Side-chain changes in a minibinder against a Streptomyces SH3 domain-containing protein

The target is an SH3 domain-containing protein from Streptomyces, and the sequence used here may cover only one domain of it. Its site is built mostly from loops that place hydrophobic side chains next to acidic and polar ones. The binder is a helical miniprotein of 78 residues. All structures and binding outcomes here come from computation, and none has been measured.

Target sequence: MKLSKRVASLFATTTLLGTTLVGLSAADASAAGVCDQSFLVGNKTSGGGNLRWNAAIRPKPYESCGSYGTFAEGTKFWYWCDTYNDYGNRWIYGRVDGTQTTGWIYAPNVAPVSGLVSCF

Starting binder sequence: NEFELMKDLDLDSAAGKALGDAFYKELGATPEEFREYTQDPELMRSAVEKSPAIAEAFKDVARQLAFVRRQKERRQQQ

Folding the sequences together gives this model.
Amino acid sequence: MKLSKRVASLFATTTLLGTTLVGLSAADASAAGVCDQSFLVGNKTSGGGNLRWNAAIRPKPYESCGSYGTFAEGTKFWYWCDTYNDYGNRWIYGRVDGTQTTGWIYAPNVAPVSGLVSCF
Amino acid sequence: NEFELMKDLDLDSAAGKALGDAFYKELGATPEEFREYTQDPELMRSAVEKSPAIAEAFKDVARQLAFVRRQKERRQQQ
């Protein structure tokens, strides 16, 4: 019943390599379409608002492209800039107060929304 | 074509600086030389083919410039 040294070594090597390759492949497949875009933005404004309800901060200005996490209603968000995505929805890039998390929030999820400049 | 998009790159933007930094590090290019690469698709293609780091930065910048162009076109159609 004891696995041979050769078999145990193969499992360990295969598991690490297979898991890494599968994870990269799965991530690439899930990024198809609008999520295969890049956004390099900087801080262009001062000011901010608060989340109107629990809401996600995202790596891209689309709901389908994943999340850095959900933040609580009332959380302060510092606005850097905004853009409209390909669907005409307004998204704000900024930083969650008290954290190093920067990302996109759907503009209706925050208030007040004023004084923004375009990211691009 | 993505190489033509580089002609519209604002070299002082975050994207312009990111691609420029890759050029300075990987090729020892000066800022003036980098500017010449952005204006000449064949020079840019050569740099992208030589350096994986430049290729990665180029791809990110090209995708962003394509997005920016689409947004400008959408606004002009209103």

At the start, binder helix 5 makes most of the interface. Its Q64, F67 and V68 cover a hydrophobic patch formed by target F39, L40 and F120. On one side, binder D60 and R63 meet target S38 and D36, and on the other, binder R70, Q71 and R74 gather around target D86. From helix 2, binder A14 and A15 rest against target L40. Each round is compared with the baseline, the best design so far, which begins as this starting sequence.

Now, when it comes to F67->H in round 1, predicted binding to the target gets worse. The binder's phenylalanine lies against target F39, N85, D86 and F120, whereas the histidine variant cannot be placed on the target with confidence. Histidine keeps a ring but is smaller and more polar, which probably makes it a poorer partner for the target's phenylalanines.

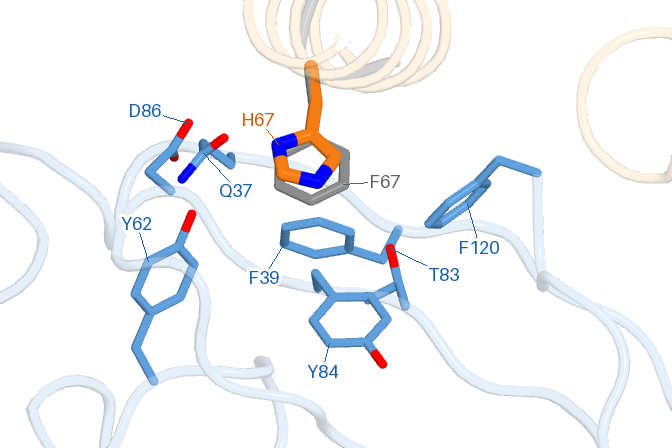
F67->H is shown near target F39, D86 and F120, with the old side chain in gray, the new one in orange and target residues in blue. Only one of the repeated predictions is pictured each time, with dashes for its possible hydrogen bonds; the text counts only contacts that most of the models share.

For A14->P, K25->E and V68->Q in round 2, the model expects binding to fall. In the baseline, binder A14 touches target L40 and V41, binder V68 touches target F120, and binder K25 has no lasting partner. The variant has no reliable pose. Proline may disturb helix 2, and glutamine puts a polar group at a hydrophobic contact, but the round cannot separate these effects.

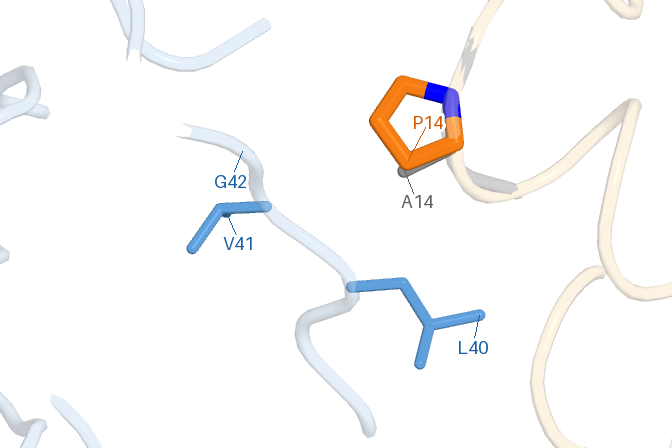
A14->P is shown with target L40, V41 and G42.

Note that round 3, combining F67->M, R70->Y and R74->Y, is expected to weaken the complex. Binder R70 and R74 both form salt bridges with target D86, which neutral tyrosines cannot do, and methionine removes the ring beside target F39 and F120. The new contacts are uncertain, and any of the three changes could be responsible.

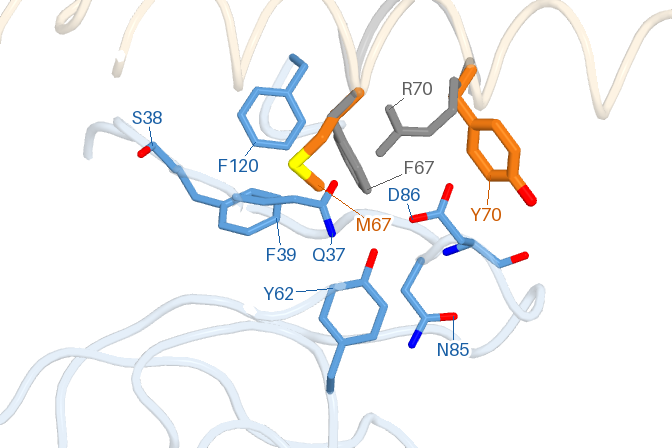
F67->M and R70->Y are shown with target Q37, F39, D86 and F120.

Round 4 looks at Q64->I, and the predicted call is reduced binding. Binder Q64 does double duty, lying against target F39, L40 and F120 while hydrogen bonding to the backbone of L40. The model finds no convincing placement for the variant. Isoleucine has no amide to make that bond, which suggests that hydrophobicity alone is not enough here.

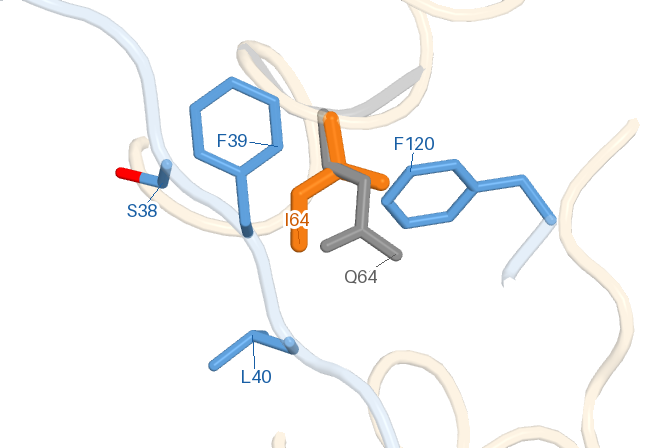
Q64->I is shown with target F39, L40 and F120.

The round 5 variant, with A15->L, A18->S and D60->E, shows poorer predicted binding. Binder A15 sits against target L40, binder A18 grazes the same residue, and binder D60 hydrogen bonds to target S38. Leucine might crowd the close approach of helix 2, or the longer glutamate might misplace its carboxylate, but there is no dependable structure to support either idea.

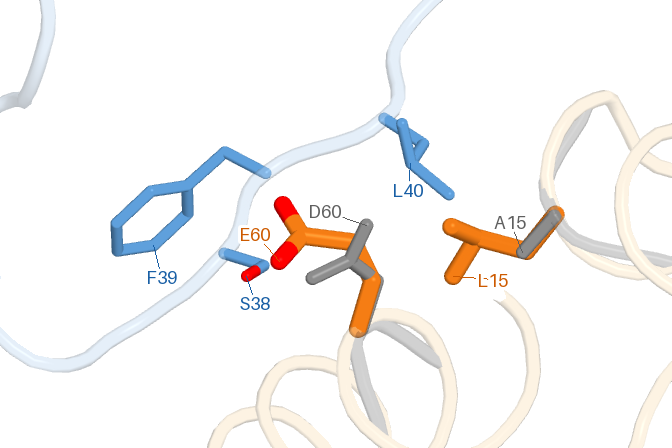
D60->E and A15->L are shown with target S38, F39 and L40.

When it comes to A14->M and Q64->Y in round 6, modelled binding gets worse. Both original binder residues touch target L40, and both replacements are larger. How the variant would sit is unclear. Crowding around L40 is a plausible cause, as is losing the glutamine's bond to its backbone.

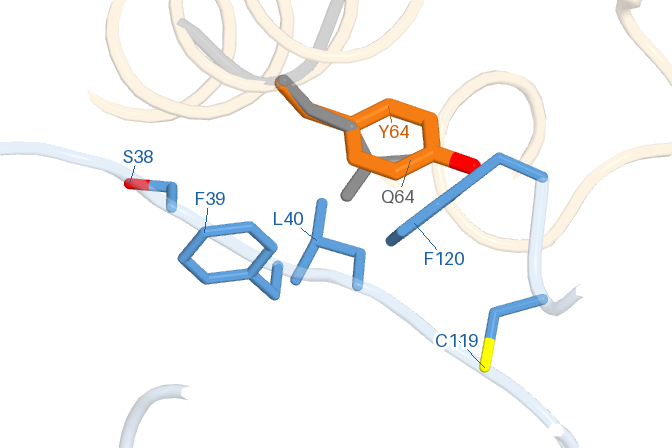
Q64->Y is shown with target F39, L40, C119 and F120.

For V61->R, R63->V and F67->D in round 7, the model expects binding to drop. Binder V61 only brushes target L40, but binder R63 pairs with the charge and backbone of target D36, and binder F67 covers the aromatic patch. No trustworthy pose emerges. Valine cannot keep the salt bridge, and aspartate would bring a negative charge close to target D86, so there are several likely costs.

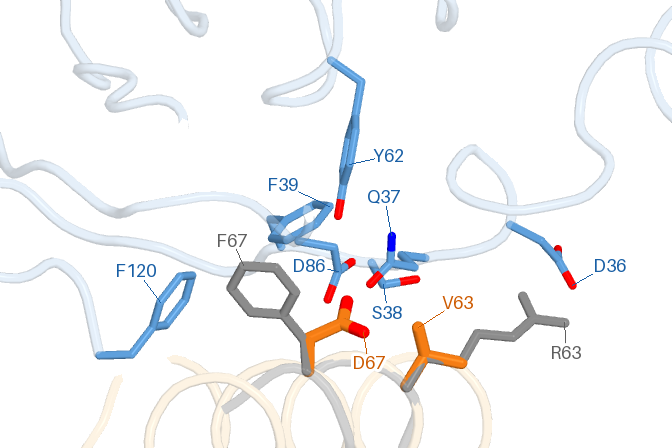
F67->D and R63->V are shown with target D36, F39, D86 and F120.

Note that D60->Y, in round 8, is expected to leave the complex about as strong as before. Tyrosine still leans on target S38 but gives up the aspartate's hydrogen bond. Elsewhere, binder Q64 gains a bond to the backbone of target F39, and binder A15 loses touch with target L40. The bond to S38 therefore looks replaceable, though the change is not kept.

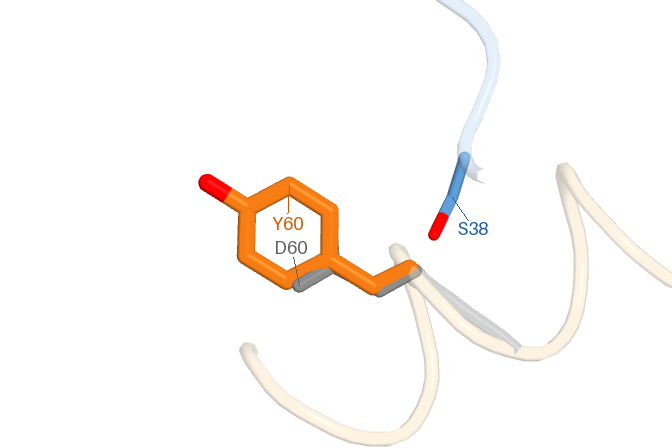
D60->Y is shown with target S38.

Round 9 looks at Q64->F, and the prediction is reduced binding. A ring might seem a natural match for target F39 and F120, yet the model cannot settle on a bound arrangement. Like isoleucine, phenylalanine has no side-chain group to bond with the backbone of target L40. Together, these single changes suggest that glutamine's polar tip, its slender shape or both are needed.

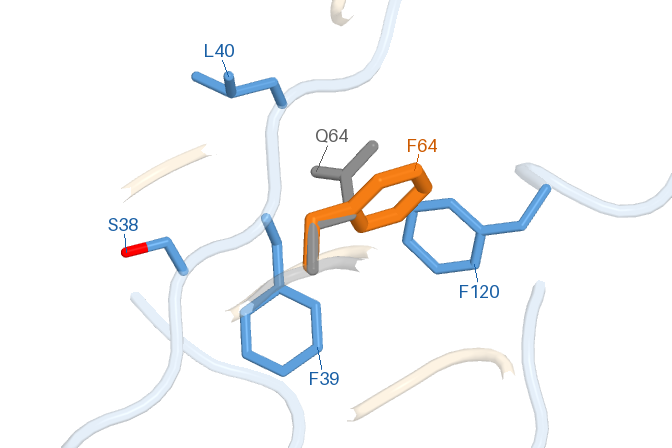
Q64->F is shown with target S38, F39, L40 and F120.

The F67->M variant of round 10 shows poorer computed binding. This isolates one change from round 3, and it is enough by itself to leave the pose in doubt. Methionine is hydrophobic but flexible, and it probably cannot match the broad, flat surface that phenylalanine offers to target F39 and F120.

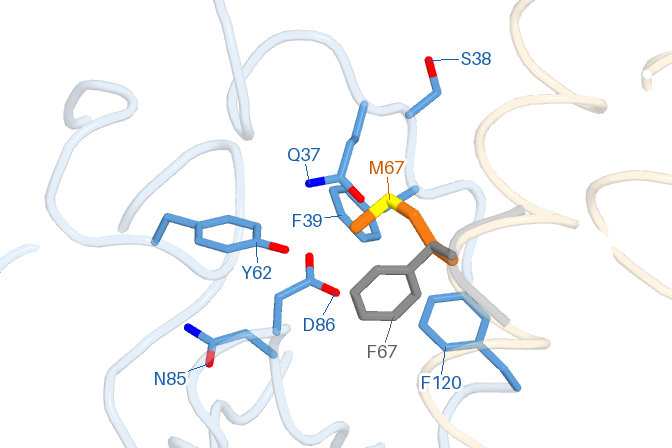
F67->M is shown with target F39, N85, D86 and F120.

Now, when it comes to R70->A in round 11, predicted binding gets worse. The binder's arginine hydrogen bonds to target Q37 and forms a salt bridge with target D86. Alanine can do neither, and the variant has no well-defined placement. A long, positively charged side chain seems to help hold this part of helix 5 on the target.

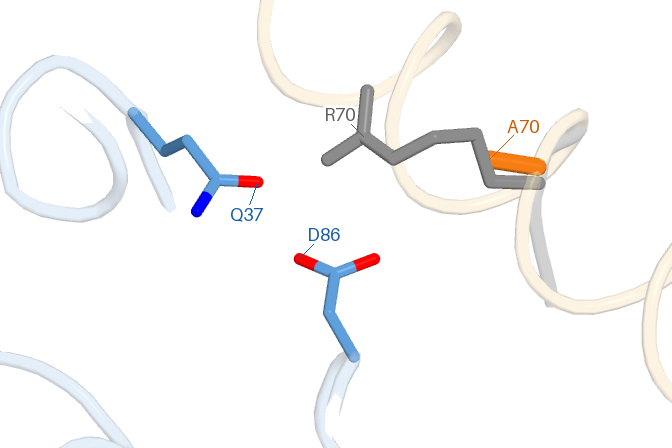
R70->A is shown with target Q37 and D86.

For L11->V and A57->M in round 12, the model expects binding to rise sharply. Binder position 11 lies in a loop and has no stable target contact before or after. On helix 5, binder A57 also has none, while M57 just reaches target L40, and the binder shifts its pose. So light a touch does not explain so large a gain. The changes may act through the binder's own packing, and neither can be credited alone. Both enter the new baseline.

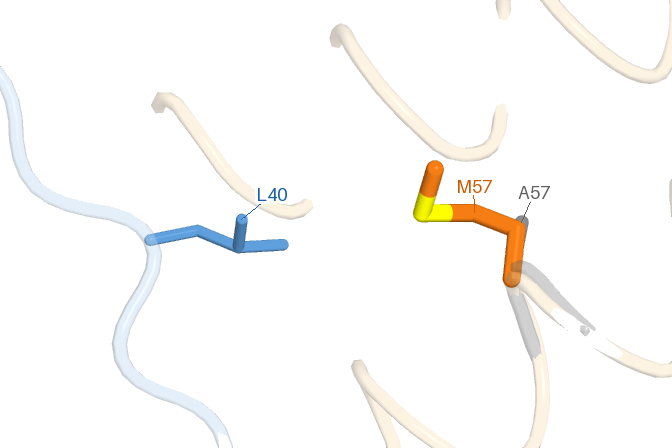
A57->M is shown with target L40.

Note that A14->T with E73->D, in round 13, is expected to leave binding essentially unchanged. Threonine keeps the alanine's contacts with target L40 and V41 and adds a hydrogen bond to the backbone of target G42. Binder position 73 stays without a regular partner. The pose moves, and binder R63 recovers the salt bridge to target D36 that it had at the start. New polar contacts may only repay the cost of displacing water, and neither change is kept.

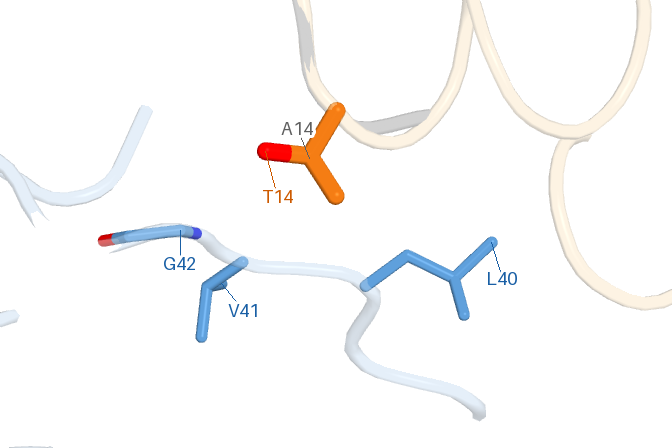
A14->T is shown with target L40, V41 and G42.

Round 14 looks at E2->Y with F58->T, and the predicted call is weaker binding. Neither binder position, on helices 1 and 5 respectively, holds a consistent contact with the target before or after. The pose shifts, and binder R70 loses its hydrogen bond to target Q37. Replacing a large aromatic residue with threonine could loosen the binder's fold, but the contacts leave the cause open.

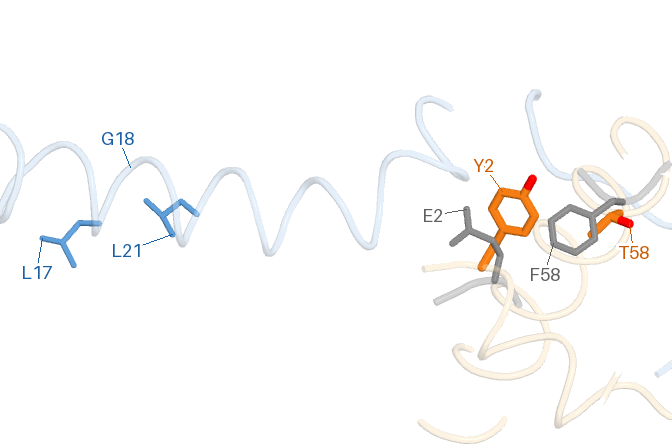
E2->Y and F58->T are shown with target L17, G18 and L21.

The E2->A variant of round 15 shows better predicted binding. Neither glutamate nor alanine engages the target steadily, so direct contacts do not account for the gain. Removing a negative charge may suit a site that carries aspartates, although round 14 removes it too, alongside F58->T, and fares worse. The pose shifts and binder R70 again loses its bond to target Q37, so that loss alone is unlikely to explain round 14. E2->A joins the baseline.

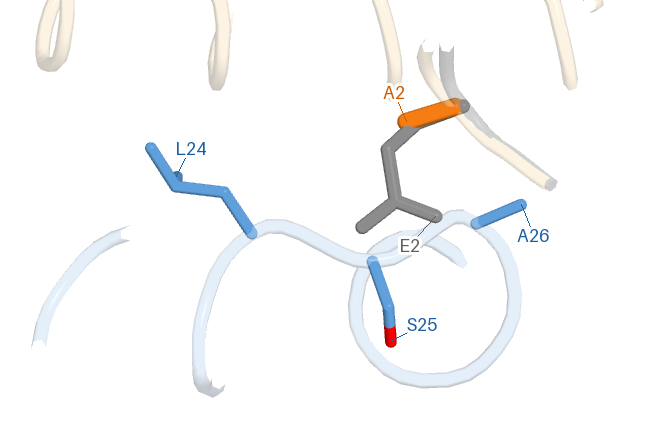
E2->A is shown with target L24, S25 and A26.

When it comes to E49->A, K50->A and D60->I in round 16, modelled binding gets better. On helix 4, binder position 49 gives up a faint contact with target L21, and position 50 has no lasting contact either way. Binder position 60 trades its hydrogen bond to target S38 for packing against target L40, a good chemical match for isoleucine. In the shifted pose, binder R63 gains a bond to the backbone of target G33 and touches target Q37, while binder Q71 reaches target Y84. Binder A14 lets go of target V41, and binder Q64 of target F39. The added hydrophobic contact is a plausible contributor, but it is not tested alone. All three changes are carried forward.

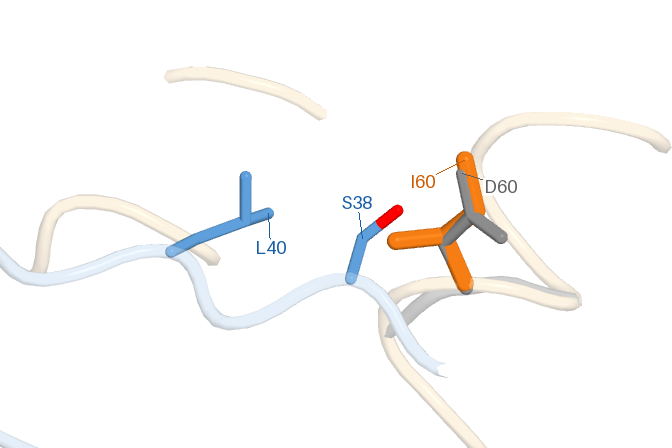
D60->I is shown with target S38 and L40.

For A50->K in round 17, the model expects binding to hold. The restored lysine, like the alanine, finds no stable partner on the target, although the pose moves and binder K59 parts from target L24. This reversal suggests that the gain in round 16 comes mainly from E49->A, D60->I or the two together. The baseline keeps A50.

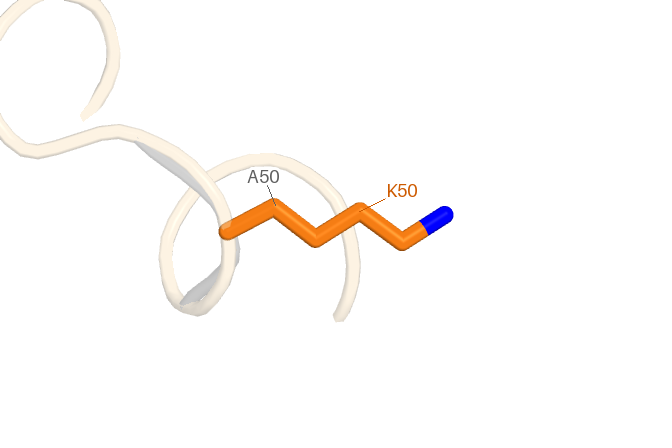
A50->K is shown, with no target residue near enough to be drawn.

Note that R63->F with R74->N, in round 18, is expected to weaken the complex greatly. In the baseline, binder R63 lies along target A29, A32 and Q37 and hydrogen bonds to the backbones of target A32 and G33. Phenylalanine touches target Q37 and F39 but makes none of those bonds. Asparagine at binder position 74 keeps the bond to the backbone of target D86, while losing the arginine's packing there. Binder I60 and F67 pick up target S38 and Y62 respectively, and binder A15 and K59 lose target L40 and L24. The missing backbone bonds and the removal of positive charge beside an acidic site are likely reasons, though the share of each change is unknown. Neither is kept.

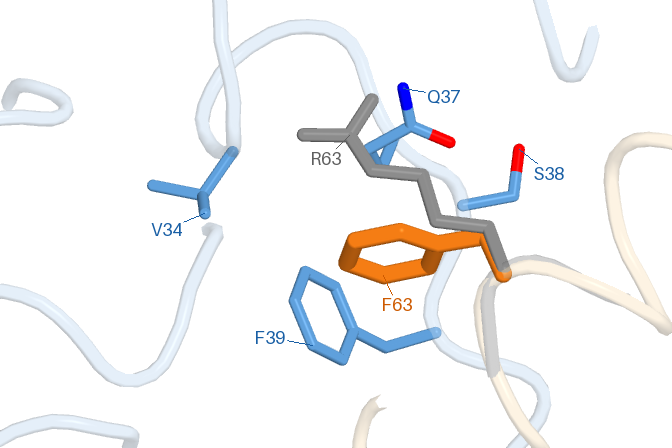
R63->F is shown with target V34, Q37, S38 and F39.

The best design overall is the baseline set in round 16. It carries E2->A, L11->V, E49->A, K50->A, A57->M and D60->I, and it is predicted to bind far better than the start.

Final binder sequence: NAFELMKDLDVDSAAGKALGDAFYKELGATPEEFREYTQDPELMRSAVAASPAIAEMFKIVARQLAFVRRQKERRQQQ

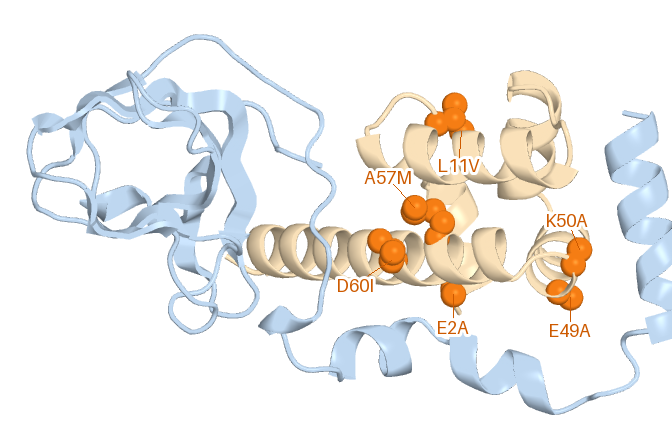
The whole final complex is shown with the target in pale blue, the binder in pale orange and the side chains that differ from the start as orange spheres.

The predictions favor a binder whose helix 5 covers target F39, L40 and F120, with polar side chains on either side. Binder position 67 does best with phenylalanine, since histidine and methionine each fall short. Position 64 does best with glutamine, which both packs against target L40 and bonds to its backbone, and neither isoleucine nor phenylalanine substitutes. Binder V68 adds hydrophobic contact with target F120. The favored design also keeps binder R63 for the target backbone at A32 and G33, and binder R70, Q71 and R74 around target D86, although only R70 among these is tested alone.

Around target L40, the predictions favor small residues at binder positions 14 and 15, with threonine tolerated at 14, and hydrophobic ones at 57 and 60, bearing in mind that M57 arrives with V11 and I60 with A49 and A50. Outside this patch, alanine is favored over glutamate at binder position 2, and position 50 accepts alanine or lysine. The final model also has binder F3, E33, Y37, R45, S46 and K59 touching the target's N-terminal stretch, but no round changes those residues. What the predictions advise against is replacing binder Q64 or F67 and stripping the arginines from helix 5, along with, on the weaker evidence of combined changes, putting proline or bulky residues on the contact face of helix 2 or a small polar residue in place of binder F58.